Mutating a nanobody against a ribonuclease P protein

Our target is the ribonuclease P protein component from Nevskia, possibly just one domain of it: MHARAQLQRRVRIRQPAEFKQAFAKGFRITRTPLAAVCRPNNGTDHARLGLAIARKAAPRAVDRNRIKRQIRENFRHNQQRLPAVDLVFYGTPGLHGMNNEQLRATLAEIWLKVIDRCGGYTSYSSDSSAPTSAS

Our starting binder is a 118-residue nanobody: QVKLEESGGGLVQAGGSLRLSCAASGSTLSIFSMGWFRQAPGKEREFVADILLFDGSTYYADSVKGRFTIYRDNYKNTVYLQMNSLKPEDTAVYYCNADDVVSGKDYWGQGTQVTVSS

Predicted complex (target, then binder):
Amino acid sequence: MHARAQLQRRVRIRQPAEFKQAFAKGFRITRTPLAAVCRPNNGTDHARLGLAIARKAAPRAVDRNRIKRQIRENFRHNQQRLPAVDLVFYGTPGLHGMNNEQLRATLAEIWLKVIDRCGGYTSYSSDSSAPTSAS
Amino acid sequence: QVKLEESGGGLVQAGGSLRLSCAASGSTLSIFSMGWFRQAPGKEREFVADILLFDGSTYYADSVKGRFTIYRDNYKNTVYLQMNSLKPEDTAVYYCNADDVVSGKDYWGQGTQVTVSS
């Protein structure tokens, strides 16, 4: 029923320039120790996800992988209601101390903020026919 | 591949100051943060300070706030840790760390010893 497959490469931010553009032109959403930058108008018809979960935020690989997995899964479940934005998640020291329940609750708040701040740019699924499409 | 070269460690009396440097070289385009960790004998490596390269935001462990300052030279891919009001508890090997957003790998320097005598 839902778009089930794993998080496809088309919805992932992978190139250094794309990360830098998100940080340079996006706005920050912070829920310390988790944070995201959100760049609206990413030139696609869907949201894209980048992960910058560093050792300083989560020193152990098992914790980094757990946190990345939680963010990816939550994004996948929510991606169809998100506007066409680039989202890069990162953390500050102490991120490893967030359990999965805290992560899910915090992510839910972040999604609502993204929709609230960016919904004016892509507020409906049929806007692909908008006359300003060309570029 | 990124290489990190630390310098500036040494022996100093309590209350003294040291400045650590970390120079990054190699494929540094996707490095988004650099910072410092430390490890005392018999203890786990602990976070000290970090700076985000995209906007200059800094973060500190509570134990060093107000005494340590991290800053960078944008033109040299070099990060500094100014350590003031040093205490014997600050004695450790200090490691530079850099995080790469594309590969998901991080890089570590060889470490530099800081010894604070009472």
């Amino acid at each position: 029923m839902h778009a089930r497959a794993q998080l496809q490469r088309r919805v992932r931010i992978r190139q250094p320039a794309e990360f830098k553009q998100a940080f340079a032109k996006g706005f920050r959403i912070t829920r310390t120790p988790l944070a995201a930058v959100c760049r609206p108008n990413n030139g696609t018809d869907h949201a894209r996800l980048g992960l910058a979960i560093a050792r300083k935020a989560a020193p152990r690989a098992v914790d980094r992988n757990r946190i990345k997995r939680q963010i990816r899964e939550n994004f996948r479940h929510n991606q169809q209601r998100l506007p066409a934005v680039d989202l890069v998640f990162y953390g500050t020291p102490g991120l490893h101390g967030m359990n999965n329940e805290q992560l899910r609750a915090t992510l839910a708040e972040i999604w609502l903020k993204v929709i609230d701040r960016c919904g004016g740019y892509t507020s409906y699924s049929s806007d692909s026919s908008a006359p300003t499409s060309a570029s | 591949q990124v290489k990190l070269e630390e310098s500036g460690g040494g022996l100093v009396q309590a209350g003294g100051s040291l400045r650590l440097s970390c120079a990054a070289s190699g494929s540094t385009l996707s490095i988004f943060s650099m910072g410092w960790f430390r490890q005392a004998p018999g203890k786990e490596r602990e976070f000290v300070a970090d700076i985000l390269l995209f906007d200059g935001s800094t973060y500190y462990a509570d134990s060093v706030k107000g005494r340590f300052t991290i800053y960078r030279d944008n033109y040299k891919n070099t990060v500094y840790l100014q350590m003031n009001s040093l205490k014997p508890e600050d004695t450790a090997v200090y490691y530079c760390n850099a995080d790469d957003v594309v590969s998901g790998k991080d890089y570590w320097g060889q470490g530099t010893q800081v010894t604070v005598s009472s």

The site takes in the target's helical residues P16, F19, K20 and F23, strand residues R28, L51, Y90 and G91, and loop residues R14, Q15, A52 through K56, T92 and P93. Numbering is sequential along each chain, with no antibody scheme. Every structure and binding effect here is inferred by computation rather than observed. Each variant is compared with the parent sequence, the best design so far, which initially has no reliable placement on the target.

1. If F32→Y/S33→A is tested, it is predicted to come out behind the parent sequence. These CDR1 mutations add a hydroxyl at one position and remove one next door. Neither version docks convincingly, so we have no contacts to explain the loss.

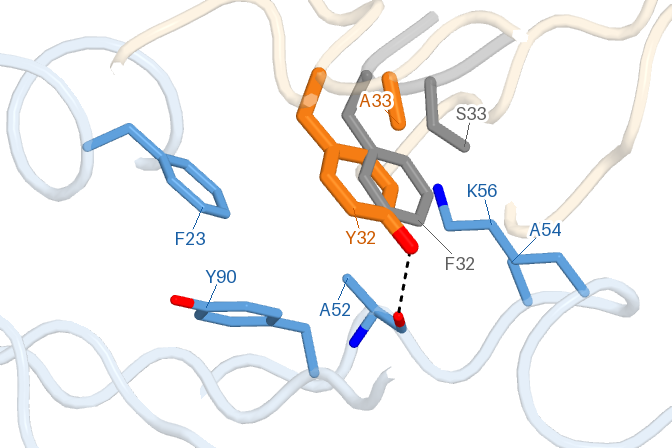
F32→Y/S33→A with target F23, A52 and Y90; in all close-ups, old side chains are gray, new ones orange and target residues blue. These views use one predicted model apiece and draw its polar contacts as dashes; the text counts only contacts that most of the models share.

2. Against the target, the F32→W/V101→D variant is predicted to perform worse than its parent. It enlarges a CDR1 ring and puts a charge in CDR3. The pose stays uncertain, and either mutation could be responsible.

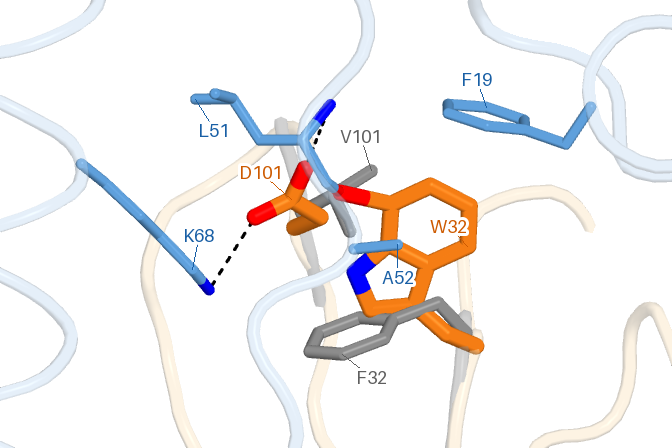
F32→W/V101→D with target F19, L51 and A52, the old binder laid onto the new pose.

3. I'd call F32→Y/F54→Q a predicted loser for binding. Tyrosine makes the CDR1 ring more polar, while glutamine replaces a CDR2 ring with an amide. Again, no trustworthy interface emerges.

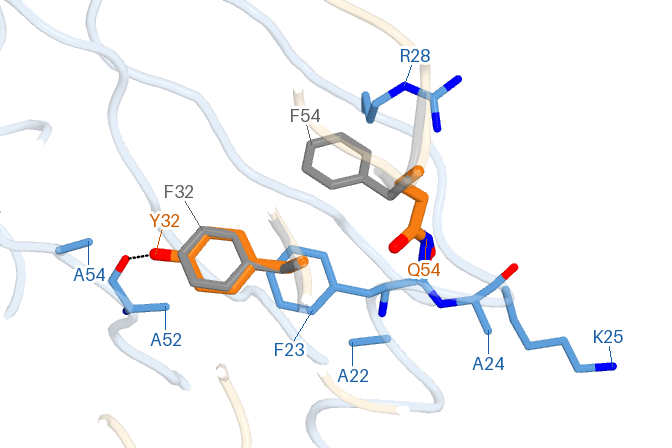
F32→Y/F54→Q with target F23, R28 and A52, the old binder laid onto the new pose.

4. In the F54→I/V101→M variant, the binder's computed hold on the target is weaker. Both positions stay hydrophobic, one now branched and the other longer and more flexible, but the binder still finds no settled position.

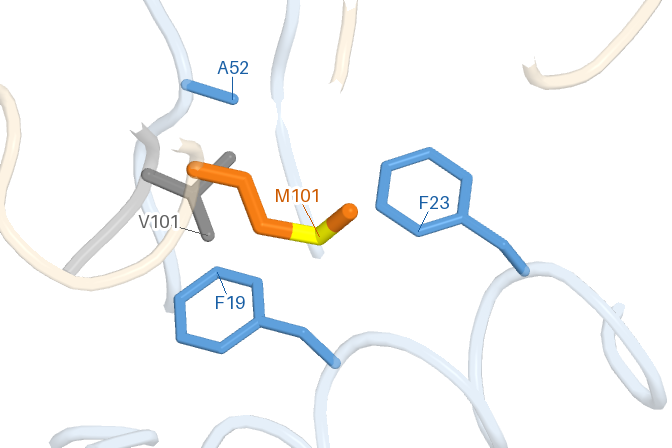
V101→M with target F19, F23 and A52.

5. Here's my read on F54→I alone: probably a loss in predicted affinity. This isolates the CDR2 mutation, so isoleucine is unfavorable here even without the methionine. The ring may matter, though we lack a dependable pose to show why.

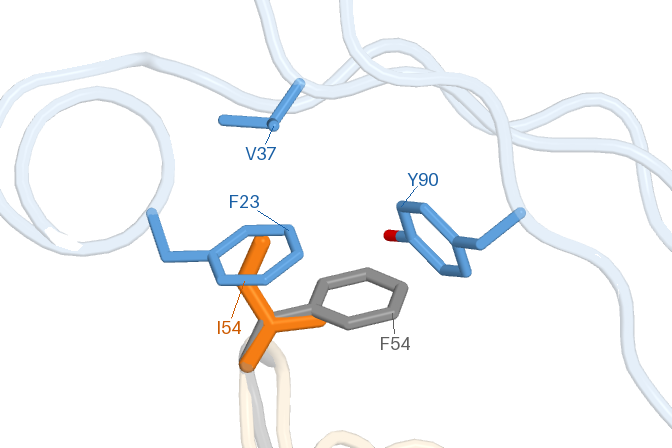
F54→I with target F23, V37 and Y90, the old binder laid onto the new pose.

6. The computed binding call for D55→G/V101→Y is a loss. CDR2 gives up an acid and CDR3 acquires a ring, with the docking still unresolved. We keep the starting sequence as parent.

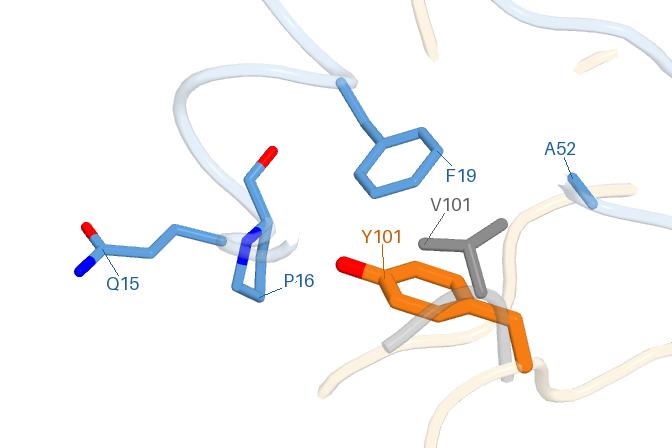
V101→Y with target Q15, P16, F19 and A52.

7. If D99→Y/V102→I is tested, the prediction puts it far ahead of the parent sequence. A credible pose now appears. In CDR3, Y99 lies against the target's A52, I53 and A54, while I102 meets Q15, P16 and F19. A ring plausibly suits that nonpolar loop better than an acid does, and isoleucine offers extra hydrocarbon to the helix. We cannot divide the credit, and both mutations enter the parent.

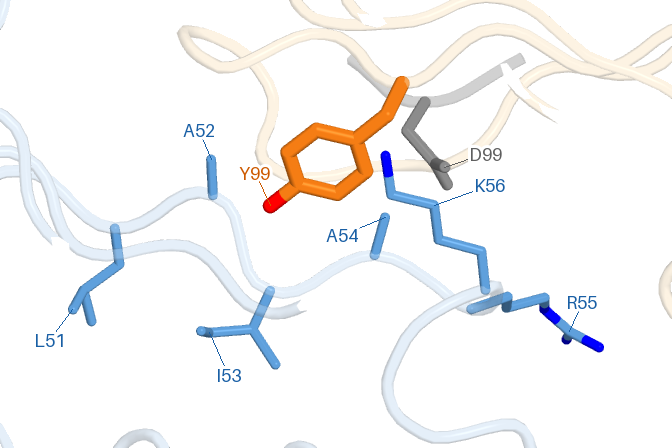
D99→Y with target A52, I53 and A54.

8. Against the target, the F54→Y variant is expected to perform better than its parent. The binder's F54 sat against target F23, V37 and Y90; tyrosine keeps F23 and shifts to F19 and K20 on the helix. Its hydroxyl may prefer this more polar setting while the ring preserves aromatic packing. Elsewhere, binder D55 reaches F23, binder Y59 trades P93 for K56, and binder F37 and Y99 let go of K56 and I53, respectively. We carry Y54 forward.

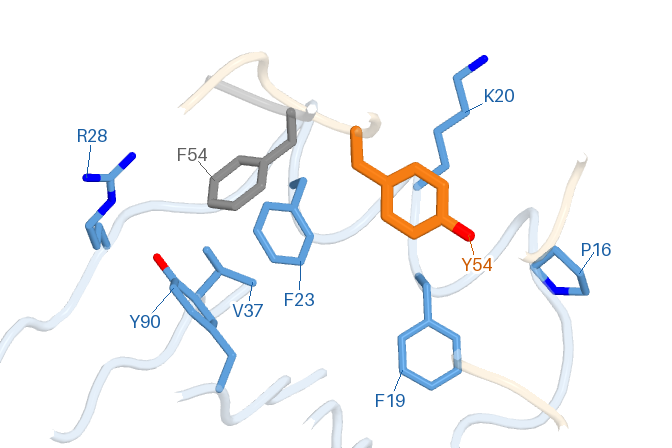
F54→Y with target F19, K20, F23, V37 and Y90.

9. I'd call F32→L a heavy loser for predicted binding. The binder's F32 spans target F23, A52 and Y90, whereas leucine reaches only F23. Among other shifts, the salt bridge from binder D106 to target R55 disappears. Hydrophobicity alone seems insufficient, and I infer that phenylalanine's flat shape fits here. The earlier tyrosine and tryptophan variants also lost, although each carried another mutation.

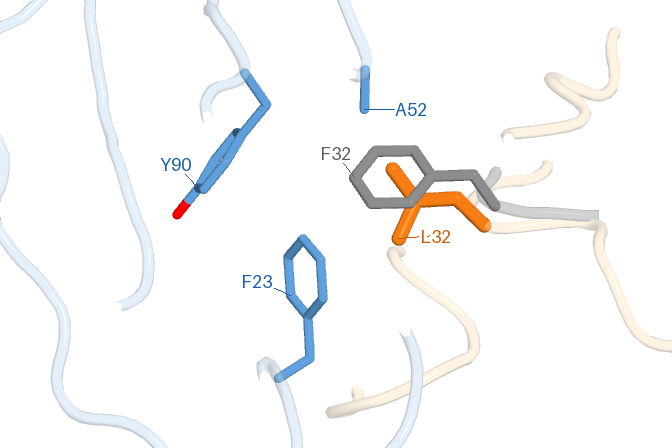
F32→L with target F23, A52 and Y90.

10. In the L29→D/S33→Y variant, the modelled hold on the target is stronger. Within CDR1, position 29 rests on target P16 both before and after. S33 had no consistent partner, but Y33 extends to target A54 and K56, where a ring can lie along lysine's hydrocarbon stem. Binder L52 also picks up target F23, and Y59 returns from K56 to P93. The tyrosine is a tempting explanation, but an acid may also suit this basic target. Both mutations join the parent.

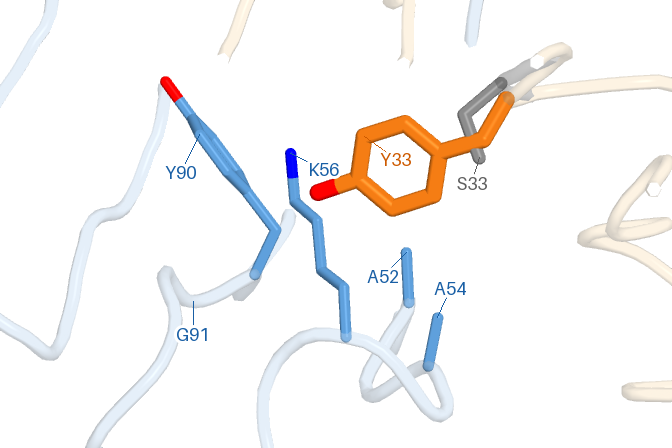
S33→Y with target A52, A54, K56 and Y90.

11. Here's my read on V101→A: probably a drop in computed affinity. This CDR3 valine touches target F19 and A52, and alanine retains only F19. Binder D106 also loses its salt bridge to R55. New contacts, including a hydrogen bond from binder Y33 to the target's G91 backbone, do not compensate. Valine probably fills a space that alanine leaves partly empty.

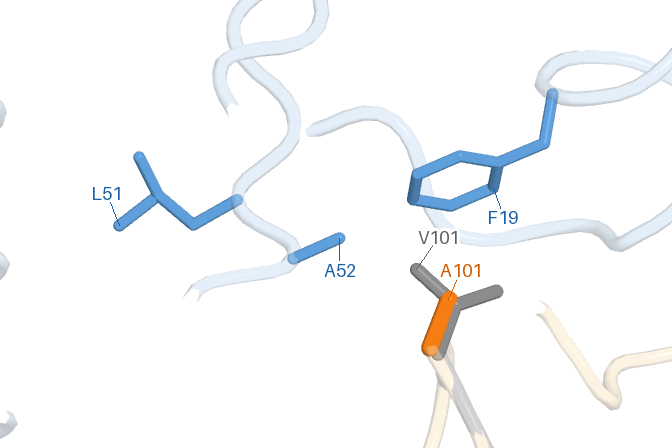
V101→A with target F19, L51 and A52.

12. The predicted binding call for D55→I is a large loss. In CDR2, D55 leans on target F23 and forms a salt bridge with R28. Isoleucine keeps the F23 contact but cannot pair with arginine, which likely accounts for the drop. The hydrogen bond from binder Y33 to target G91 appears again without rescuing the variant.

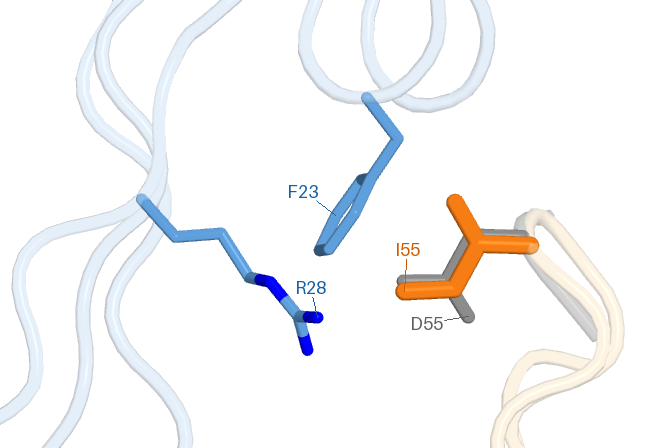
D55→I with target F23 and R28.

13. If Y33→F/D55→S is tested, we expect it to finish far behind the parent sequence. Binder F33 keeps target K56 and exchanges A54 for F23, A52 and Y90, while binder D29 and S30 leave P16. Serine at 55 still touches F23 but forfeits the R28 salt bridge. That echoes the isoleucine result, although the rearranged CDR1 may contribute too.

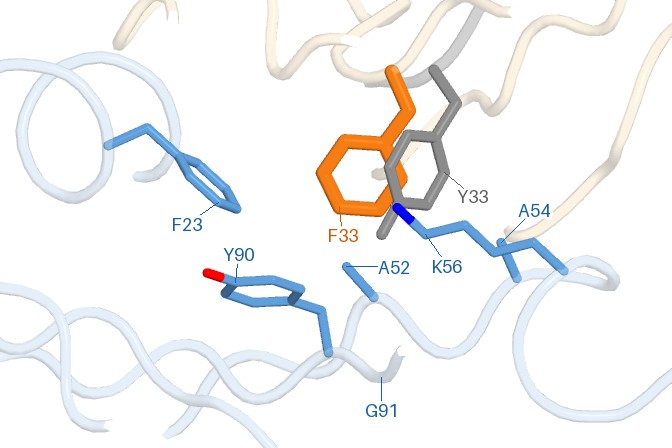
Y33→F with target F23, A52, A54, K56 and Y90.

14. Against the target, the S30→Y/Y59→T variant performs far worse than its parent in the model. CDR1 position 30 touches target P16 either way, so the added bulk finds no new partner. In CDR2, Y59 covers target T92 and P93; threonine keeps P93 and hydrogen-bonds to K56, but loses T92. That bond may be a poor substitute for a ring, though either mutation could be costly.

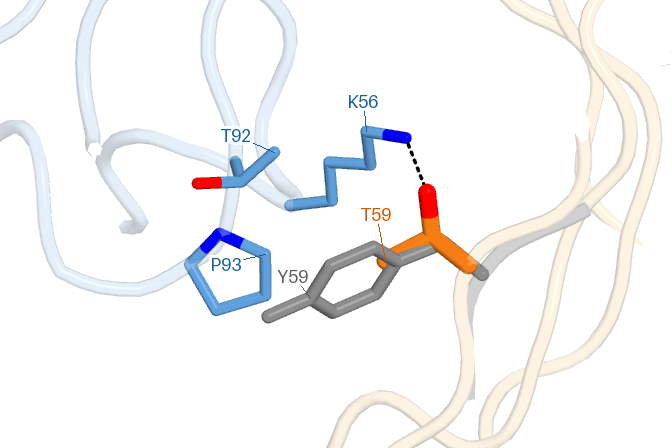
Y59→T with target K56, T92 and P93.

15. I'd call Y59→S/I102→Q a loser by a wide margin for predicted binding. Binder S59 hydrogen-bonds to target K56 but abandons T92 and P93. Binder Q102 keeps P16 while losing Q15 and F19. Binder V101 also slips off A52, and the salt bridge from D106 to R55 breaks. Both mutations trade packing surface for polarity, a plausible cause that we cannot pin on either alone.

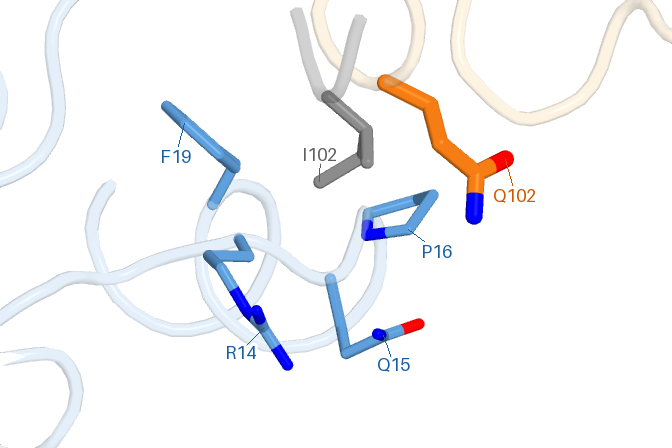
I102→Q with target R14, Q15, P16 and F19.

The best design is variant 10, which carries L29→D/S33→Y/F54→Y/D99→Y/V102→I and is predicted to bind far better than the start, with a well-defined interface: QVKLEESGGGLVQAGGSLRLSCAASGSTDSIFYMGWFRQAPGKEREFVADILLYDGSTYYADSVKGRFTIYRDNYKNTVYLQMNSLKPEDTAVYYCNAYDVISGKDYWGQGTQVTVSS

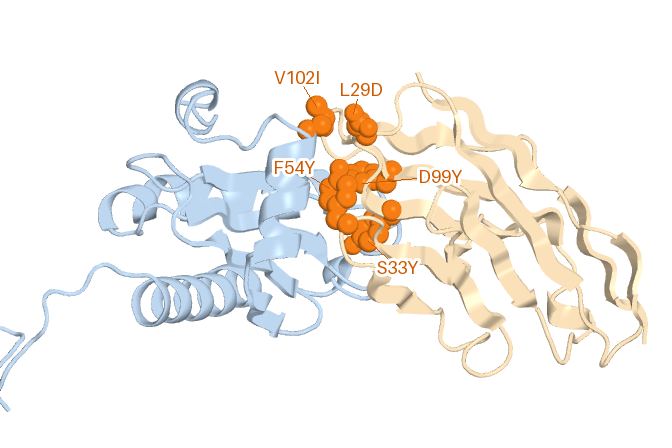
The final complex, with the target pale blue, the binder pale orange and side chains that differ from the start as orange spheres.

So what does this target want? The predictions favor well-fitted rings and branched side chains across its nonpolar surface. That means phenylalanine at binder position 32 against target F23, A52 and Y90, tyrosine at 54 against the helix, and valine at 101 between F19 and A52. They also favor binder Y99 on the A52–A54 loop, I102 beside P16 and F19, Y33 along K56, and Y59 over T92 and P93, though that evidence comes from paired mutations.

The target's basic residues are met by acids: binder D55 pairs with R28, D50 with K56, and D106 with R55. Only D55 is tested by mutation. The binder's framework contributes too, with F37 and W108 against R55 and F47 against K56 and P93.

The predictions argue against shrinking binder positions 32 or 101, removing the charge at 55, and, less certainly, putting polar, nonaromatic side chains at 59 or 102. An extra hydrogen bond is no guarantee of improvement when it comes at the expense of packing or a salt bridge.